# A minibinder against the sheet and loops of a YbjN domain protein

The surface covered by this binder lay on the YbjN domain-containing protein of *Mycobacterium kubicae*. It consisted of a patch of β-sheet bearing aromatic and small side chains, a neighbouring loop rich in arginines and aromatic residues, and further loops that included a leucine-bearing stretch near the C-terminus.

Target sequence: MGEPLTTELIERYLHSRGRRYFRGQHDGEFFFVVNCGRPRMHVHLGIPGPHSDTLTLRATPASFYPVADAGTLSNRVAEWNKHNGELAAVVHGSSDPQRIGVTVSASHWVGERVRFEDFGEFVDRALGAAVELFSGLAPSDELPTQSLLQAG

Starting minibinder, 71 residues: ETIKAVILRIKKSPPYVRFRFKDENDNIVIIELDNGKLSVYTESGDPLEFDPYIVYSSDGTYYQLFLEIRQ

A model of the two together, with the target as the first chain:
Amino acid sequence: MGEPLTTELIERYLHSRGRRYFRGQHDGEFFFVVNCGRPRMHVHLGIPGPHSDTLTLRATPASFYPVADAGTLSNRVAEWNKHNGELAAVVHGSSDPQRIGVTVSASHWVGERVRFEDFGEFVDRALGAAVELFSGLAPSDELPTQSLLQAG
Amino acid sequence: ETIKAVILRIKKSPPYVRFRFKDENDNIVIIELDNGKLSVYTESGDPLEFDPYIVYSSDGTYYQLFLEIRQ
């Protein structure tokens, strides 16, 4: 019962949820956006090789936060992590020293076979938990910062 | 309006990189970084709107660049 973790399974999942996406440079990578109000969330799903038994997920809000909020963010992230055991949220720097970010990640072992419904339930739950975290953070700056690349 | 995103890992040097991505319909989007200038366009050369969104690595030698691309 169940099926192997494959790119086809992930694409069926994404299509079943009506998601538009890009395939990555490497097989097994997928990128999409979850738009559930503020903020938008960038998601990466991956099947790292060689065993194809593990799903990776990374979710990043399309927002940065003032560095002065680091303490508050760290406290919220630590509390969120207590209640979201297979996920990990971290506060991290950005290319702007006055701004910090938050990223949720997971490395989820599924073994040789997974039921499509169980796969979908996990991803849906992970995305929902990430949205909950990101929606609860302080109002954020949206800084599409193309100039930071040029300042190099 | 459809918004999609990609994540790039970019060394600070050398200054030129070009990526090709396929969407769910096999449409190709090209992302070019040339001396710090980003360009995003279709395979036919039509420019696309995008928003860059940068997170750098812990050691400072790479940037992770998140792009939202509008079609």

Every statement about binding here was inferred from predicted structures, and nothing was measured. Each variant was compared with the parent sequence, meaning the best design up to that point, and its mutations were carried forward only if predicted binding improved. Residues belong to the binder unless marked as the target's.

## The rim of the interface

The first variant carried R70F. R70, on strand 6, sat close to the like charge of target R40. Predicted binding was reduced, and the variant could not be placed on the target with confidence. Removing an apparent repulsion might have been expected to help, so the contacts did not explain this result.

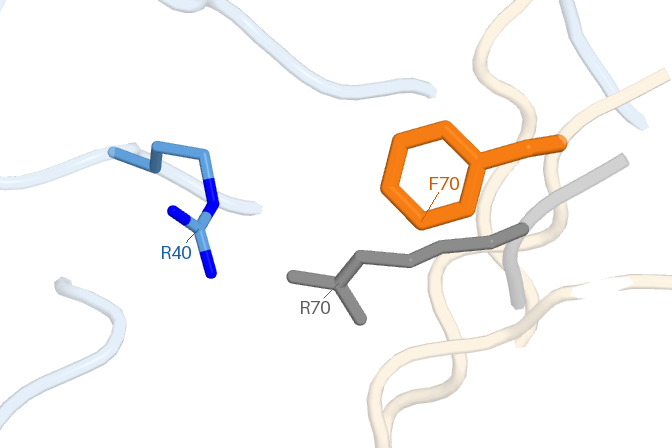
R70F beside target R40, with the old side chain in gray, the new one in orange and the target in blue. Dashes in these pictures mark polar contacts in a single prediction; the text counts only contacts that most of the models share.

In F19H+E24D+D51S, two interface residues changed. F19 on strand 2 rested against target Q25, while the loop residue E24 formed a salt bridge with target R20 and hydrogen bonds to the backbone of target Y21. D51, in another loop, had no lasting contact. The combination was predicted to be deleterious and gave no reliable complex. Aspartate keeps glutamate's charge with a shorter reach, which may have strained the contacts at position 24, although the other mutations could have contributed.

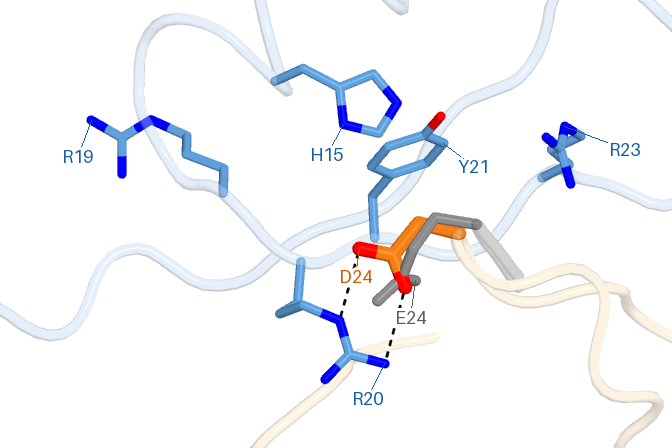
E24D with target H15, R19, R20, Y21 and R23.

Y56R+L65F altered a strand 5 tyrosine that lay against target S94 and a strand 6 leucine that grazed target L149. Predicted binding was greatly reduced, and the binding mode became uncertain. Either the exchange of a ring for a flexible charge or the extra bulk at position 65 could have been responsible.

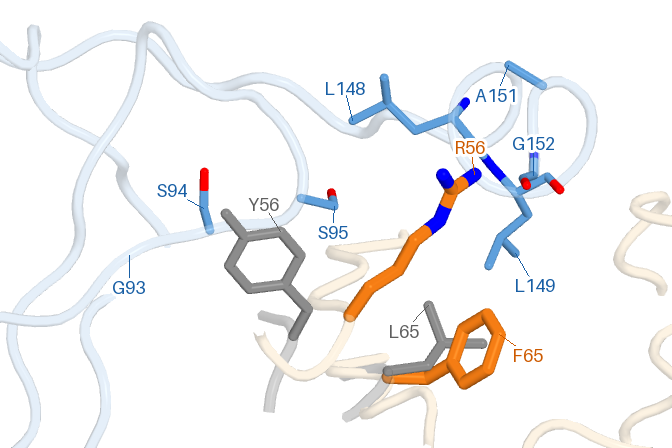
Y56R+L65F laid onto the parent's pose, near target G93, S94, S95, L148 and L149.

P52A+Y53Q changed adjacent loop residues, which touched target P144 and A62, respectively. This pair reduced predicted binding and left no trustworthy placement. Proline restricts a backbone and tyrosine offers a broad packing surface, so the loop may have lost rigidity, contact area or both.

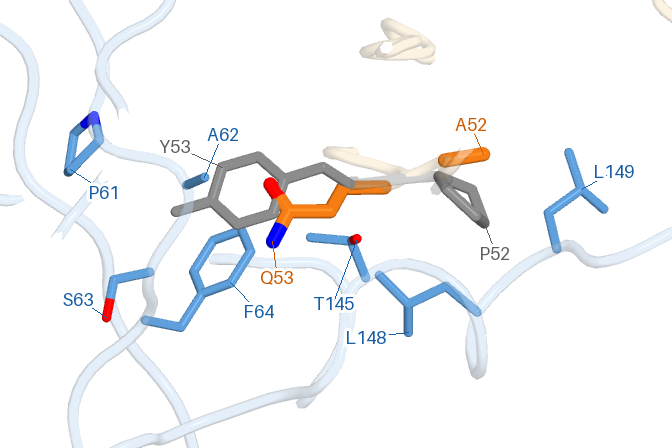
P52A+Y53Q near target A62, F64, T145 and L149.

## The target's arginine loop and the adjoining sheet

D26N+F50L replaced a strand 3 aspartate, salt-bridged to target R23, and a loop phenylalanine that brushed target Q146. Predicted binding was essentially unchanged, and the parent sequence was retained. N26 hydrogen-bonded to target R23, L50 made no steady contact, and some contacts shifted elsewhere. A neutral hydrogen-bond acceptor apparently could stand in for the charge at position 26.

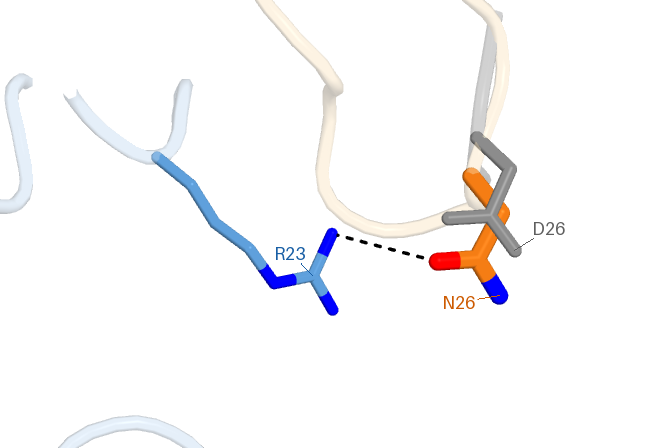
D26N beside target R23.

The single mutation K4R fell on strand 1, where lysine lay along target R20, Y21 and F22, close to the arginine's positive charge. Predicted binding improved, and K4R entered the parent sequence. R4 had the same partners and the same nearby like charge, while V6 lost its contact with target F31, so the contacts offered no clear explanation. The flat guanidinium group may simply have fitted this aromatic and arginine surface better than lysine's amine.

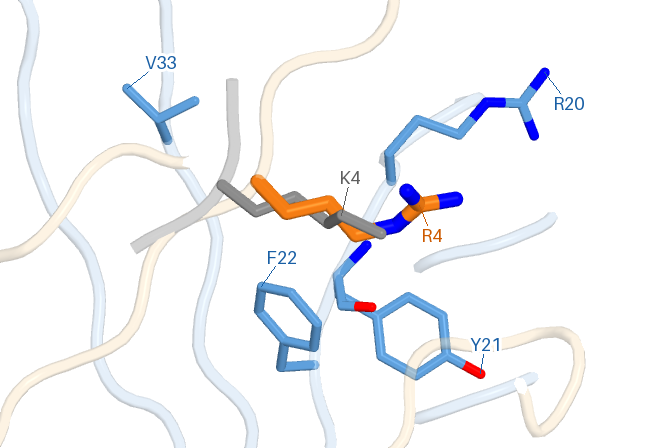
K4R with target R20, Y21, F22 and V33.

Next came A5K+N35Q. A5 on strand 1 lightly touched target F22, F31, F32, V33 and H42, whereas the loop residue N35 had no regular partner. The variant was predicted to be strongly deleterious, with no dependable bound structure. A likely cause was the burial of lysine's charge in a largely nonpolar site, though N35Q was not tested separately.

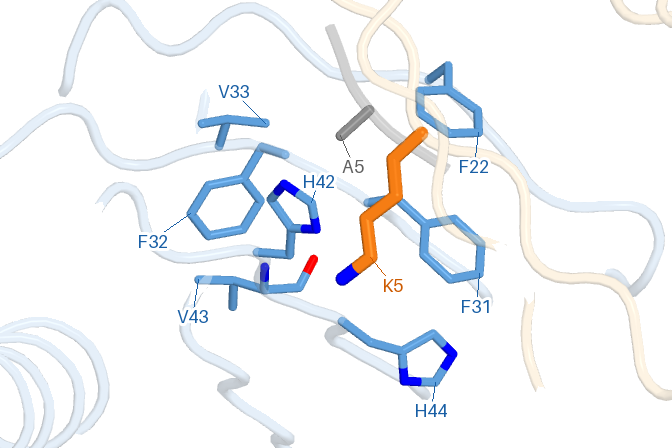
A5K among target F22, F31, F32, V33 and H42.

R4W+Y63F exchanged the arginine lying on target R20, Y21 and F22, together with a strand 6 tyrosine that only skimmed target L148. Predicted binding was sharply reduced, and no convincing pose emerged. If position 4 was the cause, flatness alone was not enough: tryptophan lacks arginine's flexible stem and offers fewer hydrogen-bond donors.

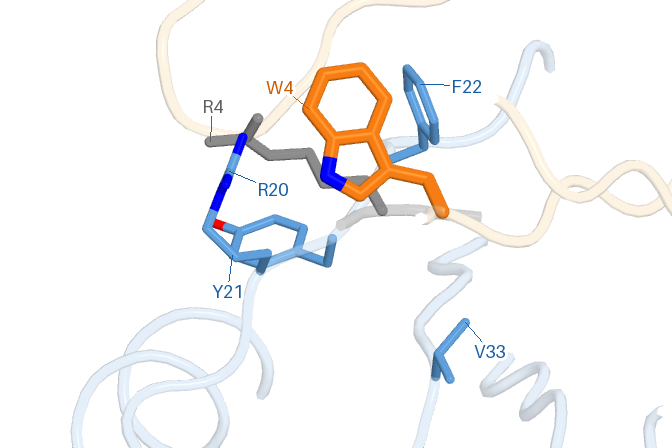
R4W with target R20, Y21, F22 and V33.

E24T changed only the glutamate that paired with target R20 and bonded to the backbone of target Y21. On its own, it greatly reduced predicted binding, and the binder's position became uncertain. Threonine is short and uncharged, so it could not preserve the salt bridge. Together with the earlier aspartate variant, this suggested that both charge and reach mattered here.

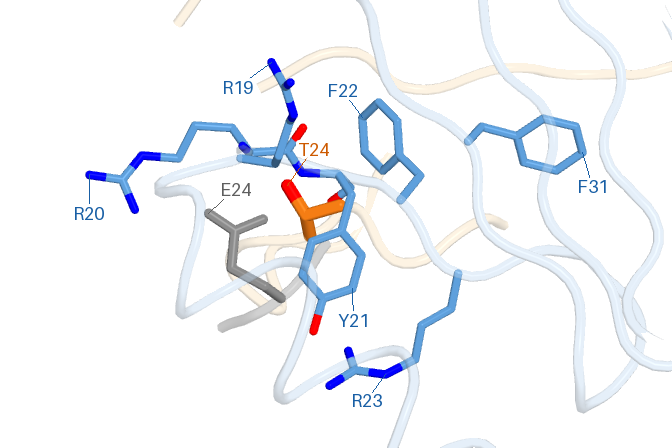
E24T laid onto the parent's pose, near target R20, Y21, F22 and R23.

## Across the face of the target sheet

On strand 6, E68Y replaced a glutamate that formed a salt bridge with target R40 and a hydrogen bond with target H42. The mutation was predicted to be highly deleterious, and the complex could not be modelled with confidence. A carboxylate can serve both partners at once, which a bulky, neutral phenol probably could not.

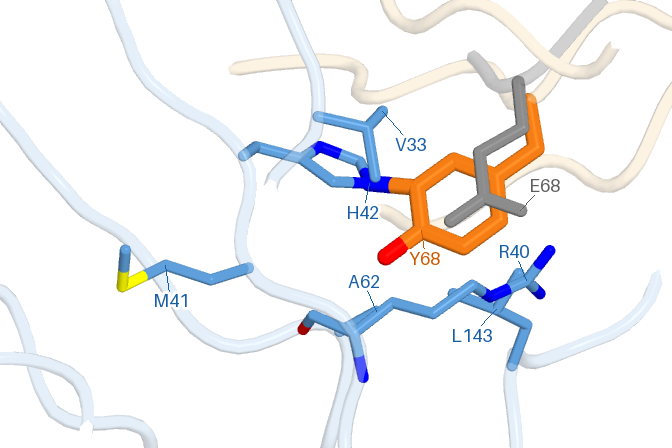
E68Y near target V33, R40, H42 and A62.

I7L+E24V combined a change on strand 1, where I7 leaned on target F31, with another substitution of the glutamate facing target R20 and Y21. Predicted binding was again much reduced, without a reliable pose. Valine resembles threonine in shape and also lacks charge, so losing E24 could have accounted for the result. The effect of I7L remained unknown.

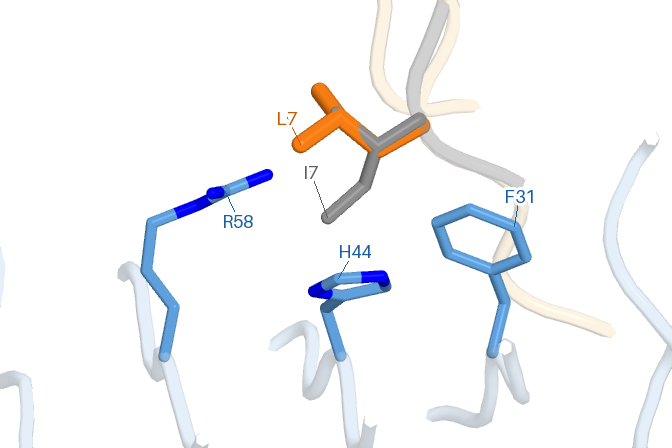
I7L laid onto the parent's pose, with target F31, H44 and R58.

Three positions changed in K22T+Y63W+F66H. K22 on strand 2 shared a backbone hydrogen bond with target R23, Y63 skimmed target L148, and F66 on strand 6 covered target H42 and T60. The set was predicted to be beneficial, and all three mutations were kept. T22 preserved the backbone bond, W63 grazed target S95, and H66 retained its packing while adding a hydrogen bond to target H42. V6 and F21 also gained contact with target F31. A ring able to hydrogen-bond plausibly suited this polar patch, but no variant isolated its contribution.

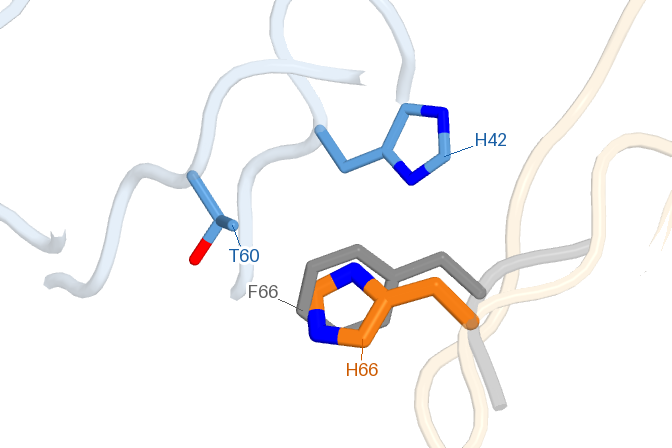
F66H with target H42 and T60.

F19N+K37E+E68K altered the ring resting on target Q25, a strand 4 lysine that just reached target Q150, and the glutamate held by target R40 and H42. A large reduction in predicted binding followed, with no well-defined complex. Lysine at position 68 would have faced the target's arginine with a like charge. That reading agreed with E68Y, although the other mutations may have added to the loss.

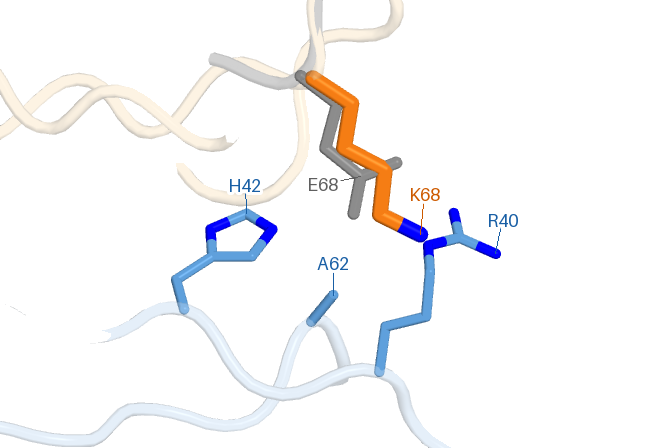
E68K laid onto the parent's pose, with target R40, H42 and A62.

## The target's C-terminal stretch and aromatic patch

V55L+L65T involved V55 on strand 5, which in this parent sequence touched target F64 and H92, and L65, which now lay against target L149. Predicted binding was reduced. L55 met target L148 in place of its former partners, and T65 made no consistent contact. The longer residue may have fitted the valine's site poorly, while threonine offered less nonpolar surface to the target's leucine.

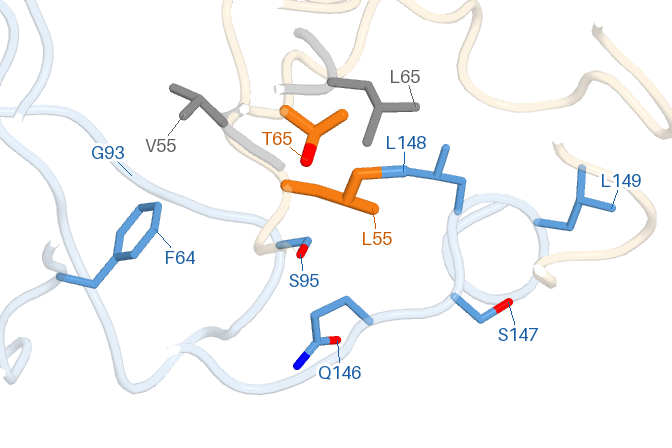
V55L+L65T near target F64, S95, L148 and L149.

In F21W+L33N+Q64M, the original F21 on strand 2 nestled against target F22, G24, Q25 and F31. L33 on strand 3 touched target L149, and Q64 on strand 6 had no stable partner. These mutations were predicted to be strongly deleterious. W21 kept its neighbours and added target R23, N33 lost the leucine contact, and M64 brushed target R58. Elsewhere, V6 and V55 parted from target F31 and F64, respectively. The larger ring may have displaced nearby packing, or the polar asparagine may have disrupted a hydrophobic patch.

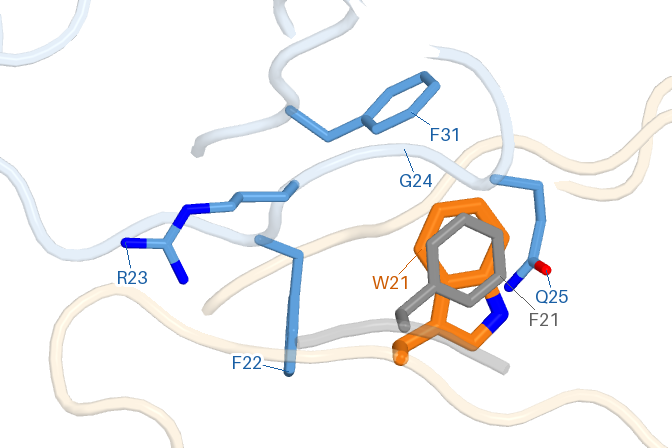
F21W with target F22, R23, G24, Q25 and F31.

A5F+L38F introduced two aromatic rings. In the parent sequence, A5 sat against target H42, and L38 on strand 4 made backbone hydrogen bonds with target Q150 and G152. Predicted binding improved, and both mutations were carried forward. F5 spread across target F31, F32, V33, H42 and V43, while F38 traded the backbone bonds for packing against target L149. Other contacts rearranged, with I7 reaching target H44 and F19 leaving target Q25. Position 5 seemed to face a site with room for a large nonpolar group, consistent with the earlier lysine result, although F38 may have shared the credit.

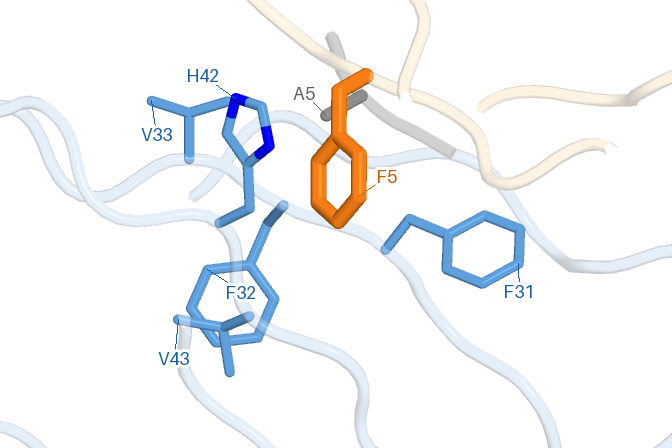
A5F with target F31, F32, V33, H42 and V43.

## The edges of the site and beyond

I7E+P52A+R70I changed the isoleucine on target F31 and H44, the proline now grazing target T145, and the arginine near target R40. The combination was predicted to be neutral and was not adopted. E7 still touched target F31 and formed a salt bridge with target R58, A52 grazed the same threonine, and I70 had no steady contact. The new ion pair may have offset losses elsewhere, including the contact of F5 with target V43. The result also hinted that Y53Q had been the costly part of P52A+Y53Q, and that R70F had suffered from the added ring more than from the missing charge, though the backgrounds differed.

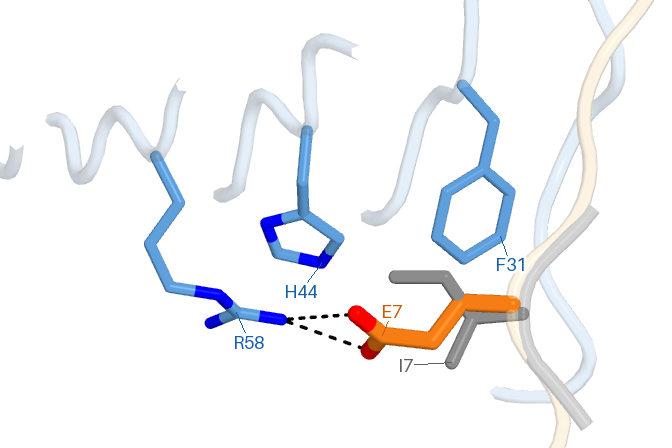
I7E with target F31, H44 and R58.

Y41T+E49P affected a strand 4 residue and a loop residue, neither in regular contact with the target. Predicted binding was greatly reduced, and no credible pose remained. Interface contacts did not explain this. Removing a large ring or constraining a loop with proline may have disturbed the binder's own fold.

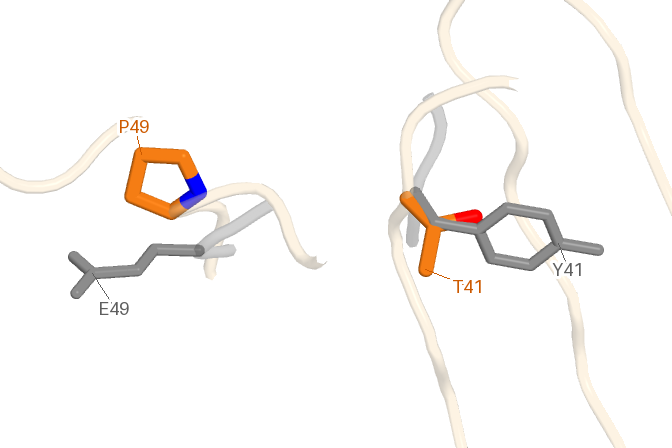
Y41T+E49P laid onto the parent's pose, with no target residue close enough to be drawn.

## The interface as a whole

The best design carried K4R+A5F+K22T+L38F+Y63W+F66H. Its predicted binding was greatly improved over the start, and its interface was modelled with confidence.

Final sequence: ETIRFVILRIKKSPPYVRFRFTDENDNIVIIELDNGKFSVYTESGDPLEFDPYIVYSSDGTYWQLHLEIRQ

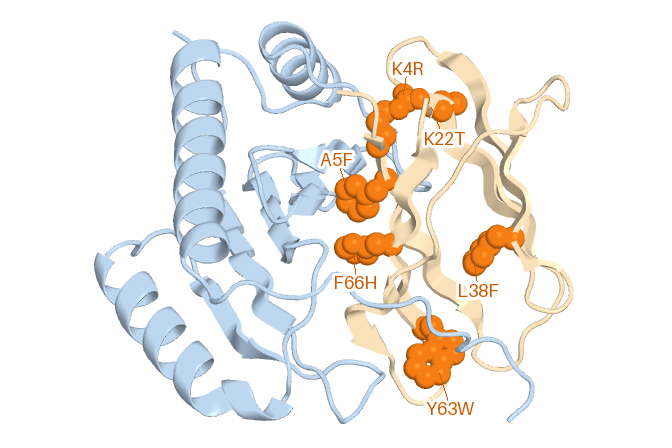
The whole final complex, with the target in pale blue, the binder in pale orange and the side chains that differ from the start as orange spheres.

Along the target loop from R20 to Q25, the predictions favored arginine at binder position 4 and glutamate at 24, both supported by single mutations. Backbone pairing at position 22 and phenylalanine at 21 completed this edge, and position 26 appeared to accept either aspartate or asparagine.

On the target sheet, they favored glutamate at position 68, facing target R40 and H42. With less certainty, because the mutations came in groups, they favored a large nonpolar ring at position 5 and a hydrogen-bonding ring at 66. Around target L149, the preferred design placed hydrophobic side chains at positions 33, 38 and 63, with Y53, V55 and Y56 retained against the nearby target loops.

The clearest changes to avoid were replacements of E24 or E68. The predictions also disfavored variants with lysine at position 5, tryptophan at 4 or 21, phenylalanine at 70, or polar residues in place of L33 and L65, as well as changes outside the interface that might unsettle the binder's fold.